Nanobody variants against the Brix domain of Drosophila BRX1

A glycine, the one residue with no side chain to cover its backbone, sat in a loop beside the β-strands of the binding site. The target was the Brix domain of ribosome biogenesis protein BRX1 homolog from Drosophila melanogaster, and the binder was a nanobody. Every structure and binding effect described here was predicted by computation, not measured.

Target sequence: QRVLVFSARGISHRDRHLMKDIKTLMPHHRPESKMERSKTLSVVNEMCEMKHCNKAMLFEGRRKRDLYMWISNTSGSTGPSAKFLIENIHTMAELKMTGNCLRGSRPLLSFDSKFDELPHLKLLKELFVQTYSVPNHHPKSQPFVDHVFTFTYLDKRIWFRNFQILSEDGGLSEVGPRYVMNPVKIFDGSFT

Starting nanobody: QLQLVESGGGLVQAGGSLRLSCTASGFTLAMGWFRQGPGKEREFVASINVVIDKTYYADSVKGRFTISRDNAKNTLYLQMNSLKSEDTAVYYCAAVLFDERFSASDLDSYDYWGKGTRVTVSS

This is the structural model for those sequences.
């Protein structure tokens, strides 16, 4: 289970910082150089095949300030894939709760109950689990969990947050990044 | 905006049982029960960190009270067994919604409070 994480040309410095934070959280990612804007998105399927990835996370920007993020199951170009407008970015540095983002540990994934109720959220939950989960087979698999990714459905948007689990009295401390995924479209295939 | 609605309070004899409920109108990071006895400060009773699904209890209620939550309904329960006269109090439901840092047992972490439900334990 490997995820190709990269961008098209034209993302902002802040957008690149978010992508870097996400890569830090995903030890199972593979990086890639920027994709030329002239290429169709279906080329990502070929890149995943060459890099032995079965998932892709692609960031693309618009001239102004819009950042879009794609998540796709690229295995055999079967899909599904989803495009999100990314809103309300807070990087780890901006949250001032930076620490060593727990190399090799597996996160707990916590989903709002809506992800078990609404059909499109059920599909996205499966895609998020397959994309954000660290494989259990990893050589440094640890027996306890020290951080949690939360996926909350609010105002037809999905809020991603990352928390360190505190040992005392059930506390959490947000590490980041924080961002909002506004679903633009869900596709049956990979990038189609 | 978050609304918390408690129910289940009442009069019960010592040694008896009572079940409190609290329904939240939306997602929460943590929910808990606090109580205030006559002339006393509000104190922690029990809580659940909703995100990691772990429960916490004040020493005075361990083994007698059980907190649980219905994930689909955003409803918190407190099963109170072996009640004692010192359990007499107004019981408040509370929640943490957007905080960047909190402790599930810390009263100051809770931003949203219900109106409370009275529990009276008679001898």
């Amino acid at each position: 289970q490997r995820v190709l994480v990269f961008s098209a040309r034209g993302i902002s410095h802040r957008d690149r910082h978010l992508m870097k934070d996400i890569k830090t959280l995903m030890p199972h990612h593979r990086p890639e150089s920027k994709m030329e804007r002239s290429k169709t998105l279906s080329v990502v399927n070929e890149m995943c095949e060459m890099k032995h990835c079965n998932k892709a996370m692609l960031f693309e920007g618009r001239r102004k300030r819009d950042l879009y993020m794609w998540i796709s199951n690229t295995s055999g170009s079967t899909g599904p894939s989803a495009k999100f407008l990314i809103e309300n970015i807070h990087t780890m540095a901006e949250l001032k709760m930076t620490g060593n983002c727990l190399r090799g540990s597996r996160p707990l994934l916590s989903f709002d109950s809506k992800f078990d109720e609404l059909p499109h959220l059920k599909l996205l939950k499966e895609l998020f689990v397959q994309t954000y989960s660290v494989p259990n087979h990893h050589p440094k698999s640890q027996p306890f969990v020290d951080h949690v990714f939360t996926f909350t459905y609010l105002d037809k948007r999905i809020w991603f947050r990352n928390f360190q689990i505190l040992s005392e009295d059930g506390g959490l401390s947000e590490v980041g990044p924080r961002y909002v995924m506004n679903p633009v479209k869900i596709f049956d295939g990979s990038f189609t | 905006q978050l609304q918390l609605v408690e129910s289940g309070g009442g009069l019960v004899q010592a040694g008896g049982s009572l079940r409190l409920s609290c329904t939240a109108s939306g997602f929460t990071l943590a929910m808990g029960w606090f109580r205030q006895g006559p002339g006393k400060e509000r104190e922690f009773v029990a809580s659940i960190n909703v995100v990691i699904d772990k429960t916490y209890y004040a020493d005075s209620v361990k083994g007698r009270f059980t907190i649980s939550r219905d994930n689909a309904k955003n409803t918190l329960y407190l099963q109170m067994n072996s009640l004692k006269s010192e359990d007499t109090a107004v019981y408040y439901c509370a929640a943490v919604l957007f905080d960047e840092r909190f402790s599930a047992s810390d009263l100051d972490s809770y931003d949203y409070w219900g109106k409370g439900t009275r529990v009276t334990v008679s001898s």

Residues were numbered sequentially along each chain, not by an antibody scheme. All mutations were in the binder, each candidate was built on the running best, and only superior candidates were carried forward.

1. Asn49Phe + Phe102Asn changed two residues facing one stretch of the target. Asn49 had hydrogen-bonded to the backbone of target Gly170, while Phe102 had lain against target Leu172 and paired with its backbone. The candidate was far inferior by the score. It could not be placed reliably on the target, so contacts offered no explanation.

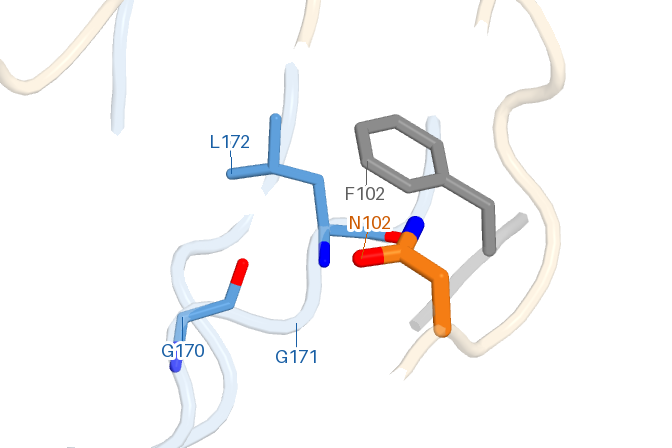
Phe102Asn is shown near target Gly170, Gly171 and Leu172, with the old side chain gray, the new one orange and target residues blue. Here and below, any dashes link polar atoms that lie close in one sampled model; the discussion ignores those that don't recur across predictions.

2. Glu100Thr replaced a glutamate that formed a salt bridge with target Arg178 but lay near the like-charged target Glu174. The score was about level. Threonine kept the backbone pairing with Glu174 and touched target Met97. Losing an attraction and a repulsion together may have evened out.

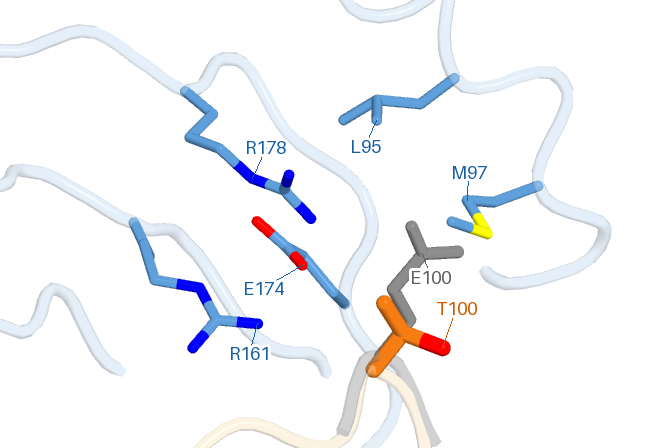
Glu100Thr is shown with target Met97, Glu174 and Arg178.

3. Phe102Thr removed the ring resting on target Leu172. By the score, this was inferior. Threonine kept the backbone pairing and added a hydrogen bond to that backbone, but apparently this did not repay the lost hydrophobic packing.

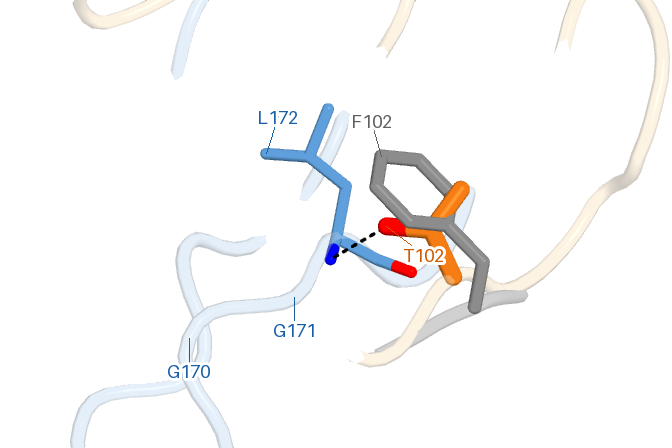
Phe102Thr appears beside target Gly170, Gly171 and Leu172.

4. Asp99Ser altered a residue whose backbone hydrogen-bonded to target Arg161. It was superior by the score and became the running best. Serine kept the bond, and the backbone of binder Leu97 also reached Arg161. The benefit was probably indirect, through loop shape or removal of negative charge.

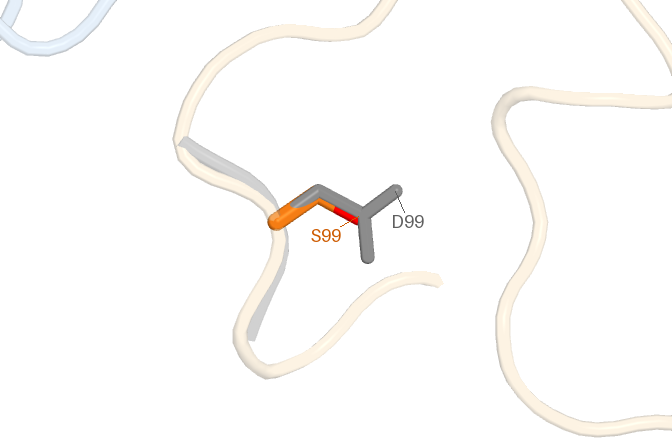
Asp99Ser is shown with no target residue close enough to draw.

5. Phe102Asn exchanged the ring covering target Gly171 and Leu172 for an amide. The result was inferior by the score. Asparagine still touched both and added a hydrogen bond to the leucine's backbone, but a small polar group likely suited this surface less well.

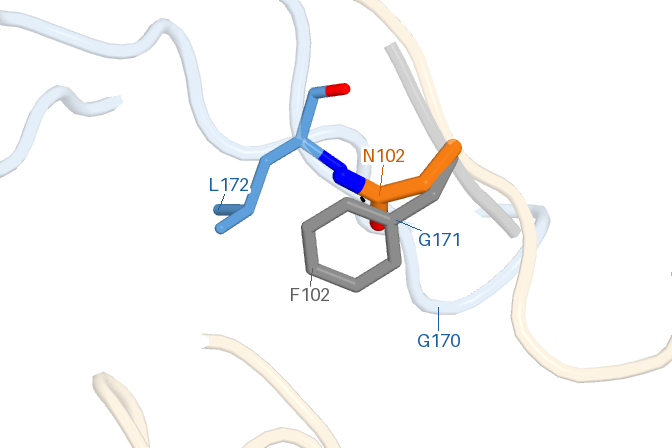
Phe102Asn is drawn with target Gly170, Gly171 and Leu172.

6. Ser99Arg + Glu100Thr changed the serine whose backbone bonded to target Arg161 and the glutamate near target Glu174 and Arg178. Slightly superior by the score, the pair was carried forward. Both backbone interactions survived, the glutamate's charge interactions disappeared, and binder Arg101 gained a salt bridge to target Asp169. Glu100Thr alone had been neutral, which hinted at a role for Arg99, although the background differed.

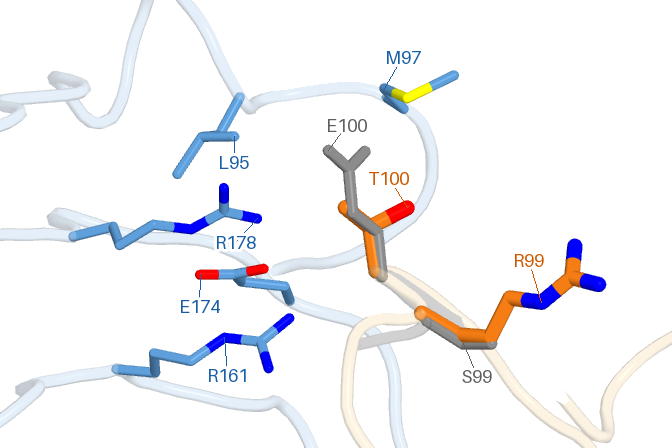
Ser99Arg + Glu100Thr is shown with target Arg161, Glu174 and Arg178.

7. Ala104Asn enlarged a residue that sat against target Gly170 and paired with the backbone of target Asp169. It proved inferior by the score. Asparagine hydrogen-bonded to both backbones, but the original contacts and binder Arg101's salt bridge were lost. A small side chain may fit this loop more closely.

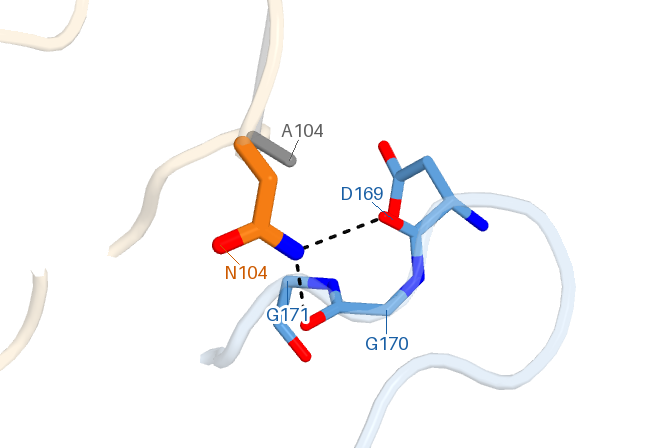
Ala104Asn appears beside target Asp169, Gly170 and Gly171.

8. Phe27Tyr added a hydroxyl to the ring touching target Asp112 and Thr152. The score hardly moved. Tyrosine made the same contacts, suggesting that the hydroxyl had little to do.

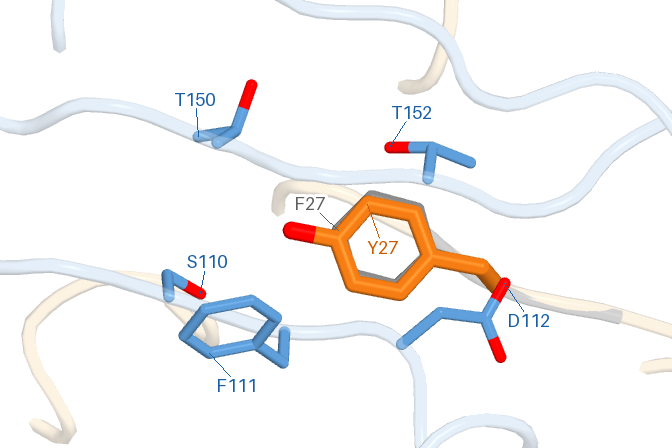
Phe27Tyr is drawn with target Asp112 and Thr152.

9. Phe102Asn again replaced the ring on target Gly171 and Leu172, now alongside binder Arg99 and Thr100. It was inferior by the score here too. Asparagine touched Leu172 and bonded to its backbone but lost Gly171, reinforcing the case for a larger, nonpolar side chain.

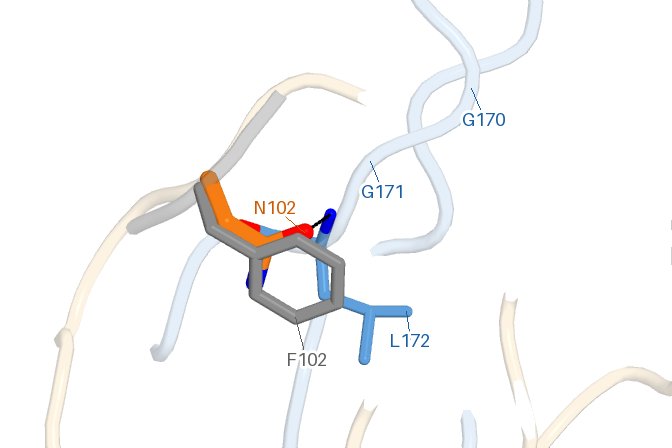
Phe102Asn is shown near target Gly170, Gly171 and Leu172.

10. Tyr56Gln removed a ring lying against target Gly170. The candidate was comparable by the score. Glutamine hydrogen-bonded to the backbone of target Asp169, and binder Lys54 to that of target Ser167, perhaps offsetting the loss of the ring and of binder Arg101's salt bridge.

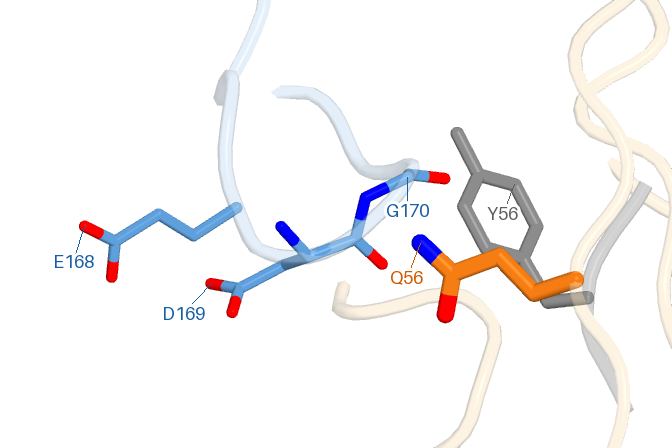
Tyr56Gln appears with target Glu168, Asp169 and Gly170.

11. Thr100Val swapped a hydroxyl for a methyl on the residue paired with the backbone of target Glu174. The score was essentially unchanged. Valine kept that pairing, as glutamate and threonine had, so this position seemed to work mainly through its backbone.

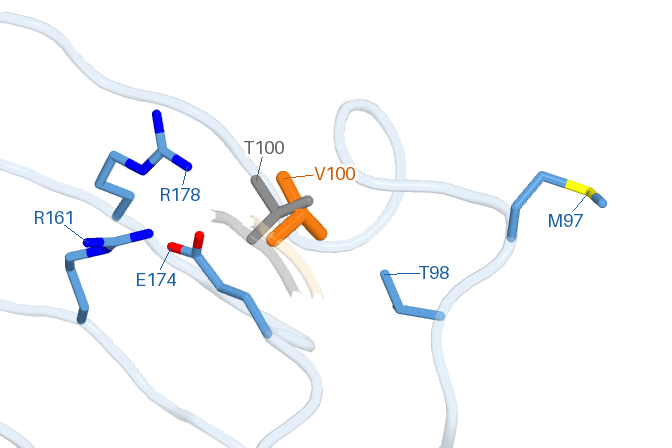
Thr100Val is shown with target Met97, Glu174 and Arg178.

12. Phe102Trp + Ser103Asn enlarged the ring on target Gly171 and Leu172 and replaced a serine bonded to the backbone of target Asp169. By the score, the pair was slightly inferior. Tryptophan kept the ring's contacts and reached target Gly170, whereas Asn103 only grazed the target and binder Ala104 lost its packing against Gly170. Either crowding or the missing hydrogen bond could have been responsible.

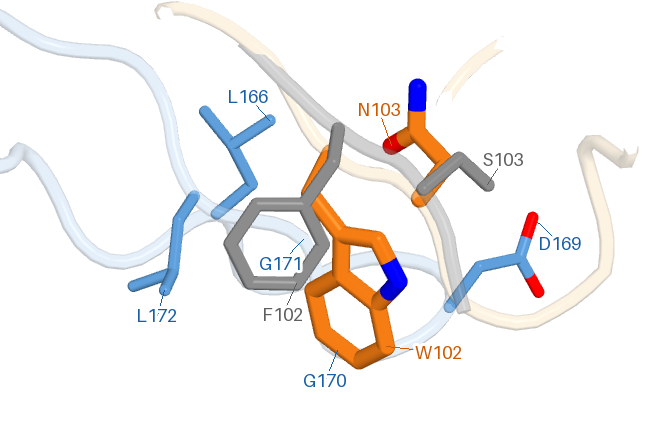
Phe102Trp + Ser103Asn is drawn with target Leu166 and Asp169 through Leu172.

13. Val51Ser + Phe98Thr shrank two hydrophobic residues. Val51 had touched target Val148, Thr150 and Leu172, while Phe98 had rested on target Leu154 and bonded through its backbone to target Arg161. The score stayed about level. Ser51 retained only Val148, and Thr98 merely brushed Arg161. Small gains elsewhere did not clearly explain this tolerance.

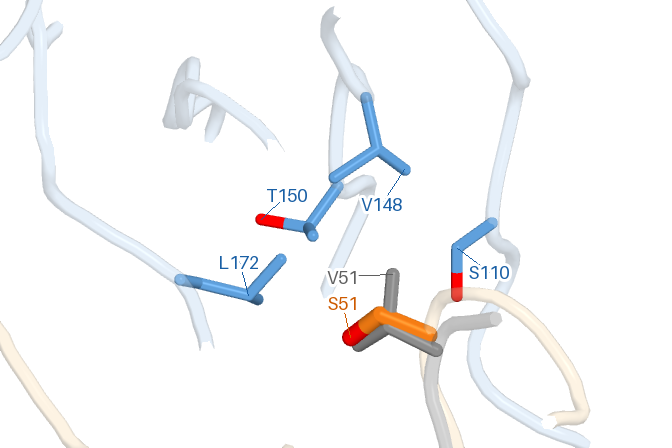
Val51Ser appears among target Ser110, Val148, Thr150 and Leu172.

14. Asn49Ile replaced the amide bonded to the backbone of target Gly170. This candidate was superior by the score and became the running best. Isoleucine settled against target Gly171 and Leu172, while binder Ser103 now bonded to Gly170. The likely gain was hydrophobic cover for the leucine, with the loop backbone still finding a partner.

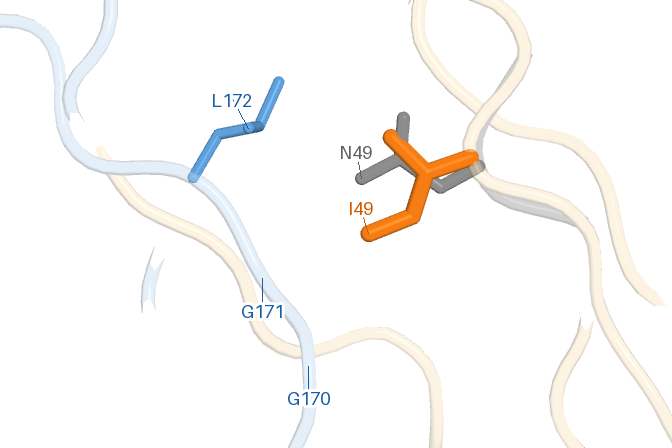
Asn49Ile is shown beside target Gly170, Gly171 and Leu172.

15. Phe27Asp + Ser103Tyr changed the ring on target Asp112 and Thr152 and the serine bonded to target Gly170. The score registered no real difference. Asp27 hydrogen-bonded to target Ser113 but lay near the like charge of Asp112, and Tyr103 leaned on target Leu166 and Asp169. Gains and losses plausibly balanced.

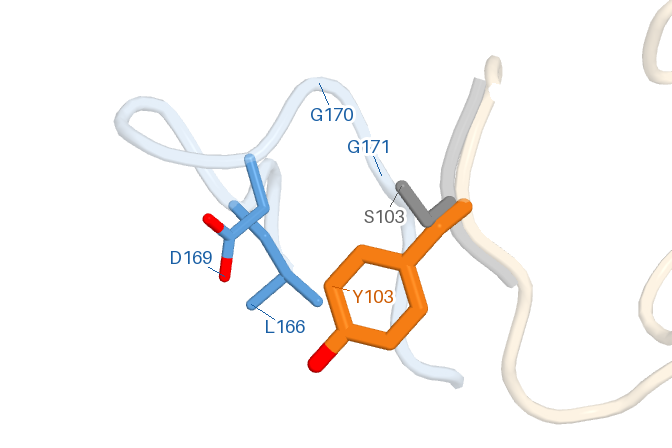
Ser103Tyr is drawn with target Leu166, Asp169 and Gly170.

16. Leu97Gln put a polar side chain on a residue whose backbone bonded to target Arg161. It was slightly superior by the score and was kept. Glutamine scarcely reached Arg161 and nothing else changed, so the contacts left the gain unexplained.

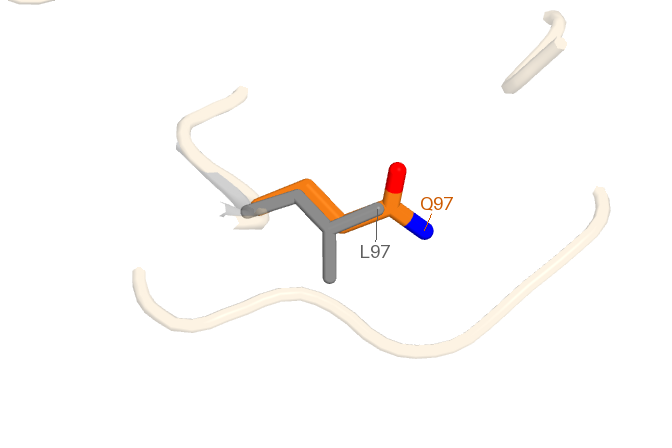
Leu97Gln appears alone, with no target residue near enough to draw.

17. Arg99Ile replaced another residue that met target Arg161 through its backbone. The outcome was inferior by the score. That bond persisted, so the cause was unclear. With serine preferred to aspartate earlier, the position seemed to favor a polar side chain without negative charge.

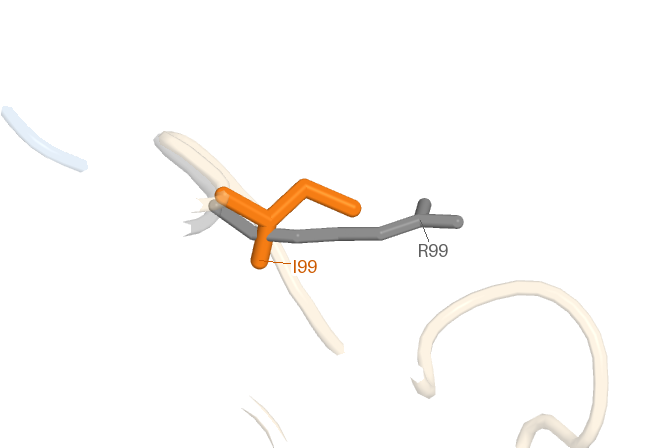
Arg99Ile is shown without target residues, none being close enough.

18. Leu29Glu + Ile52Asp introduced acids where Leu29 had touched target Phe163 and Ile52 had touched target Leu108, Val148 and Ile165. By the score, this was far inferior. Glu29 formed a salt bridge with target Arg161, but Asp52 made almost no contact. Charged groups are costly to strip of water and probably suited this hydrophobic face poorly, though neither mutation was tested alone.

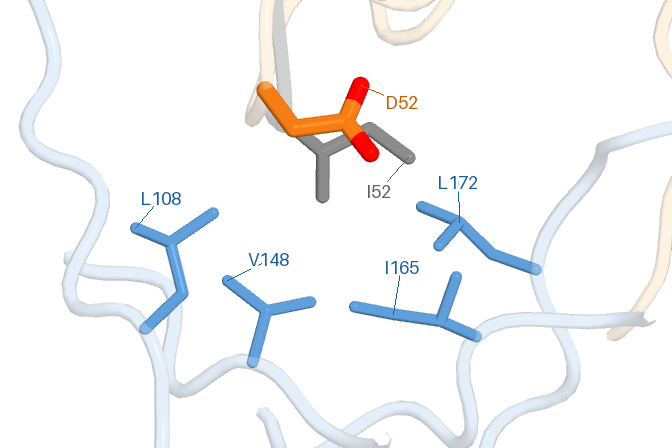
Ile52Asp is drawn with target Leu108, Val148, Ile165 and Leu172.

19. Ile49Thr + Val51Met changed the isoleucine on target Gly171 and Leu172 and the valine on target Ser110 and Thr150. The pair was inferior by the score. Thr49 kept Leu172 and bonded to the backbone of target Gly170. Met51 spread onto target Val148 and Leu172 but lost valine's backbone bond to Ser110. Renewed polarity at binder position 49 or extra bulk at 51 may have been the cost.

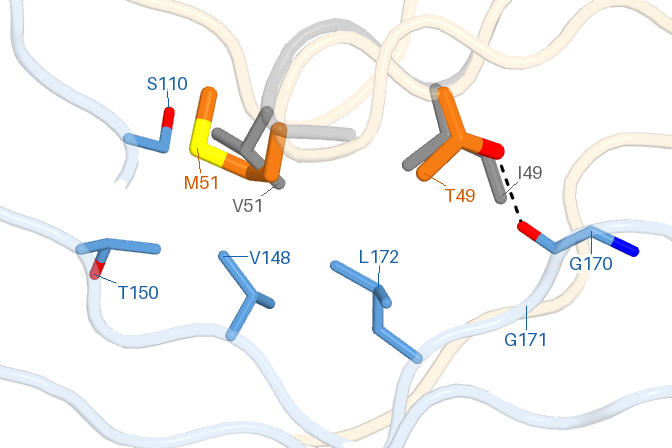
Ile49Thr + Val51Met is shown with target Ser110, Val148, Gly170 and Leu172.

The overall best was candidate 16, which differed from the start by Asn49Ile + Leu97Gln + Asp99Arg + Glu100Thr. It was far superior to the start by the score, and its interface was predicted with confidence.

Final nanobody: QLQLVESGGGLVQAGGSLRLSCTASGFTLAMGWFRQGPGKEREFVASIIVVIDKTYYADSVKGRFTISRDNAKNTLYLQMNSLKSEDTAVYYCAAVQFRTRFSASDLDSYDYWGKGTRVTVSS

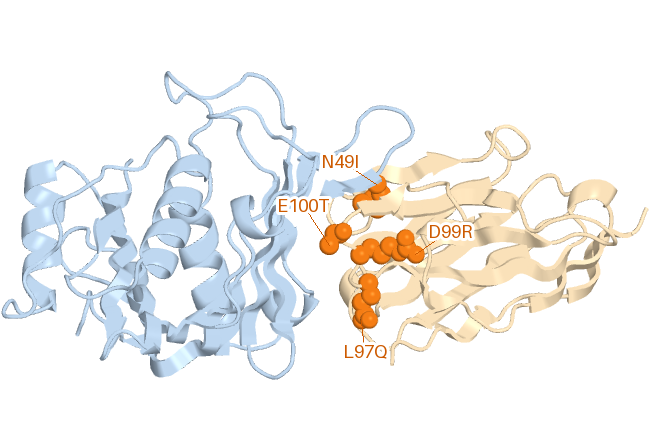
The final complex is shown with the target pale blue, the binder pale orange and the side chains that differ from the start as orange spheres.

The predictions favored hydrophobic cover for target Leu172, supplied by binder Ile49 and Phe102. They also favored nonpolar Leu29 and Ile52, judged only as a pair, against the target face formed by Leu108, Val148, Ile165 and Phe163. Backbone hydrogen bonds tied binder residues 98 to 104 to target Arg161, Glu174, Leu172 and Gly170. Within that stretch of the binder, serine or arginine was preferred at 99 and a small alanine at 104. Binder positions 27, 56 and 100 tolerated the alternatives tried.

For predicted binding, the things to avoid were small polar residues at binder position 102, aspartate or isoleucine at 99, asparagine at 104, and acids at 29 and 52 together. Around target Leu172, the predictions consistently preferred nonpolar packing to an extra hydrogen bond.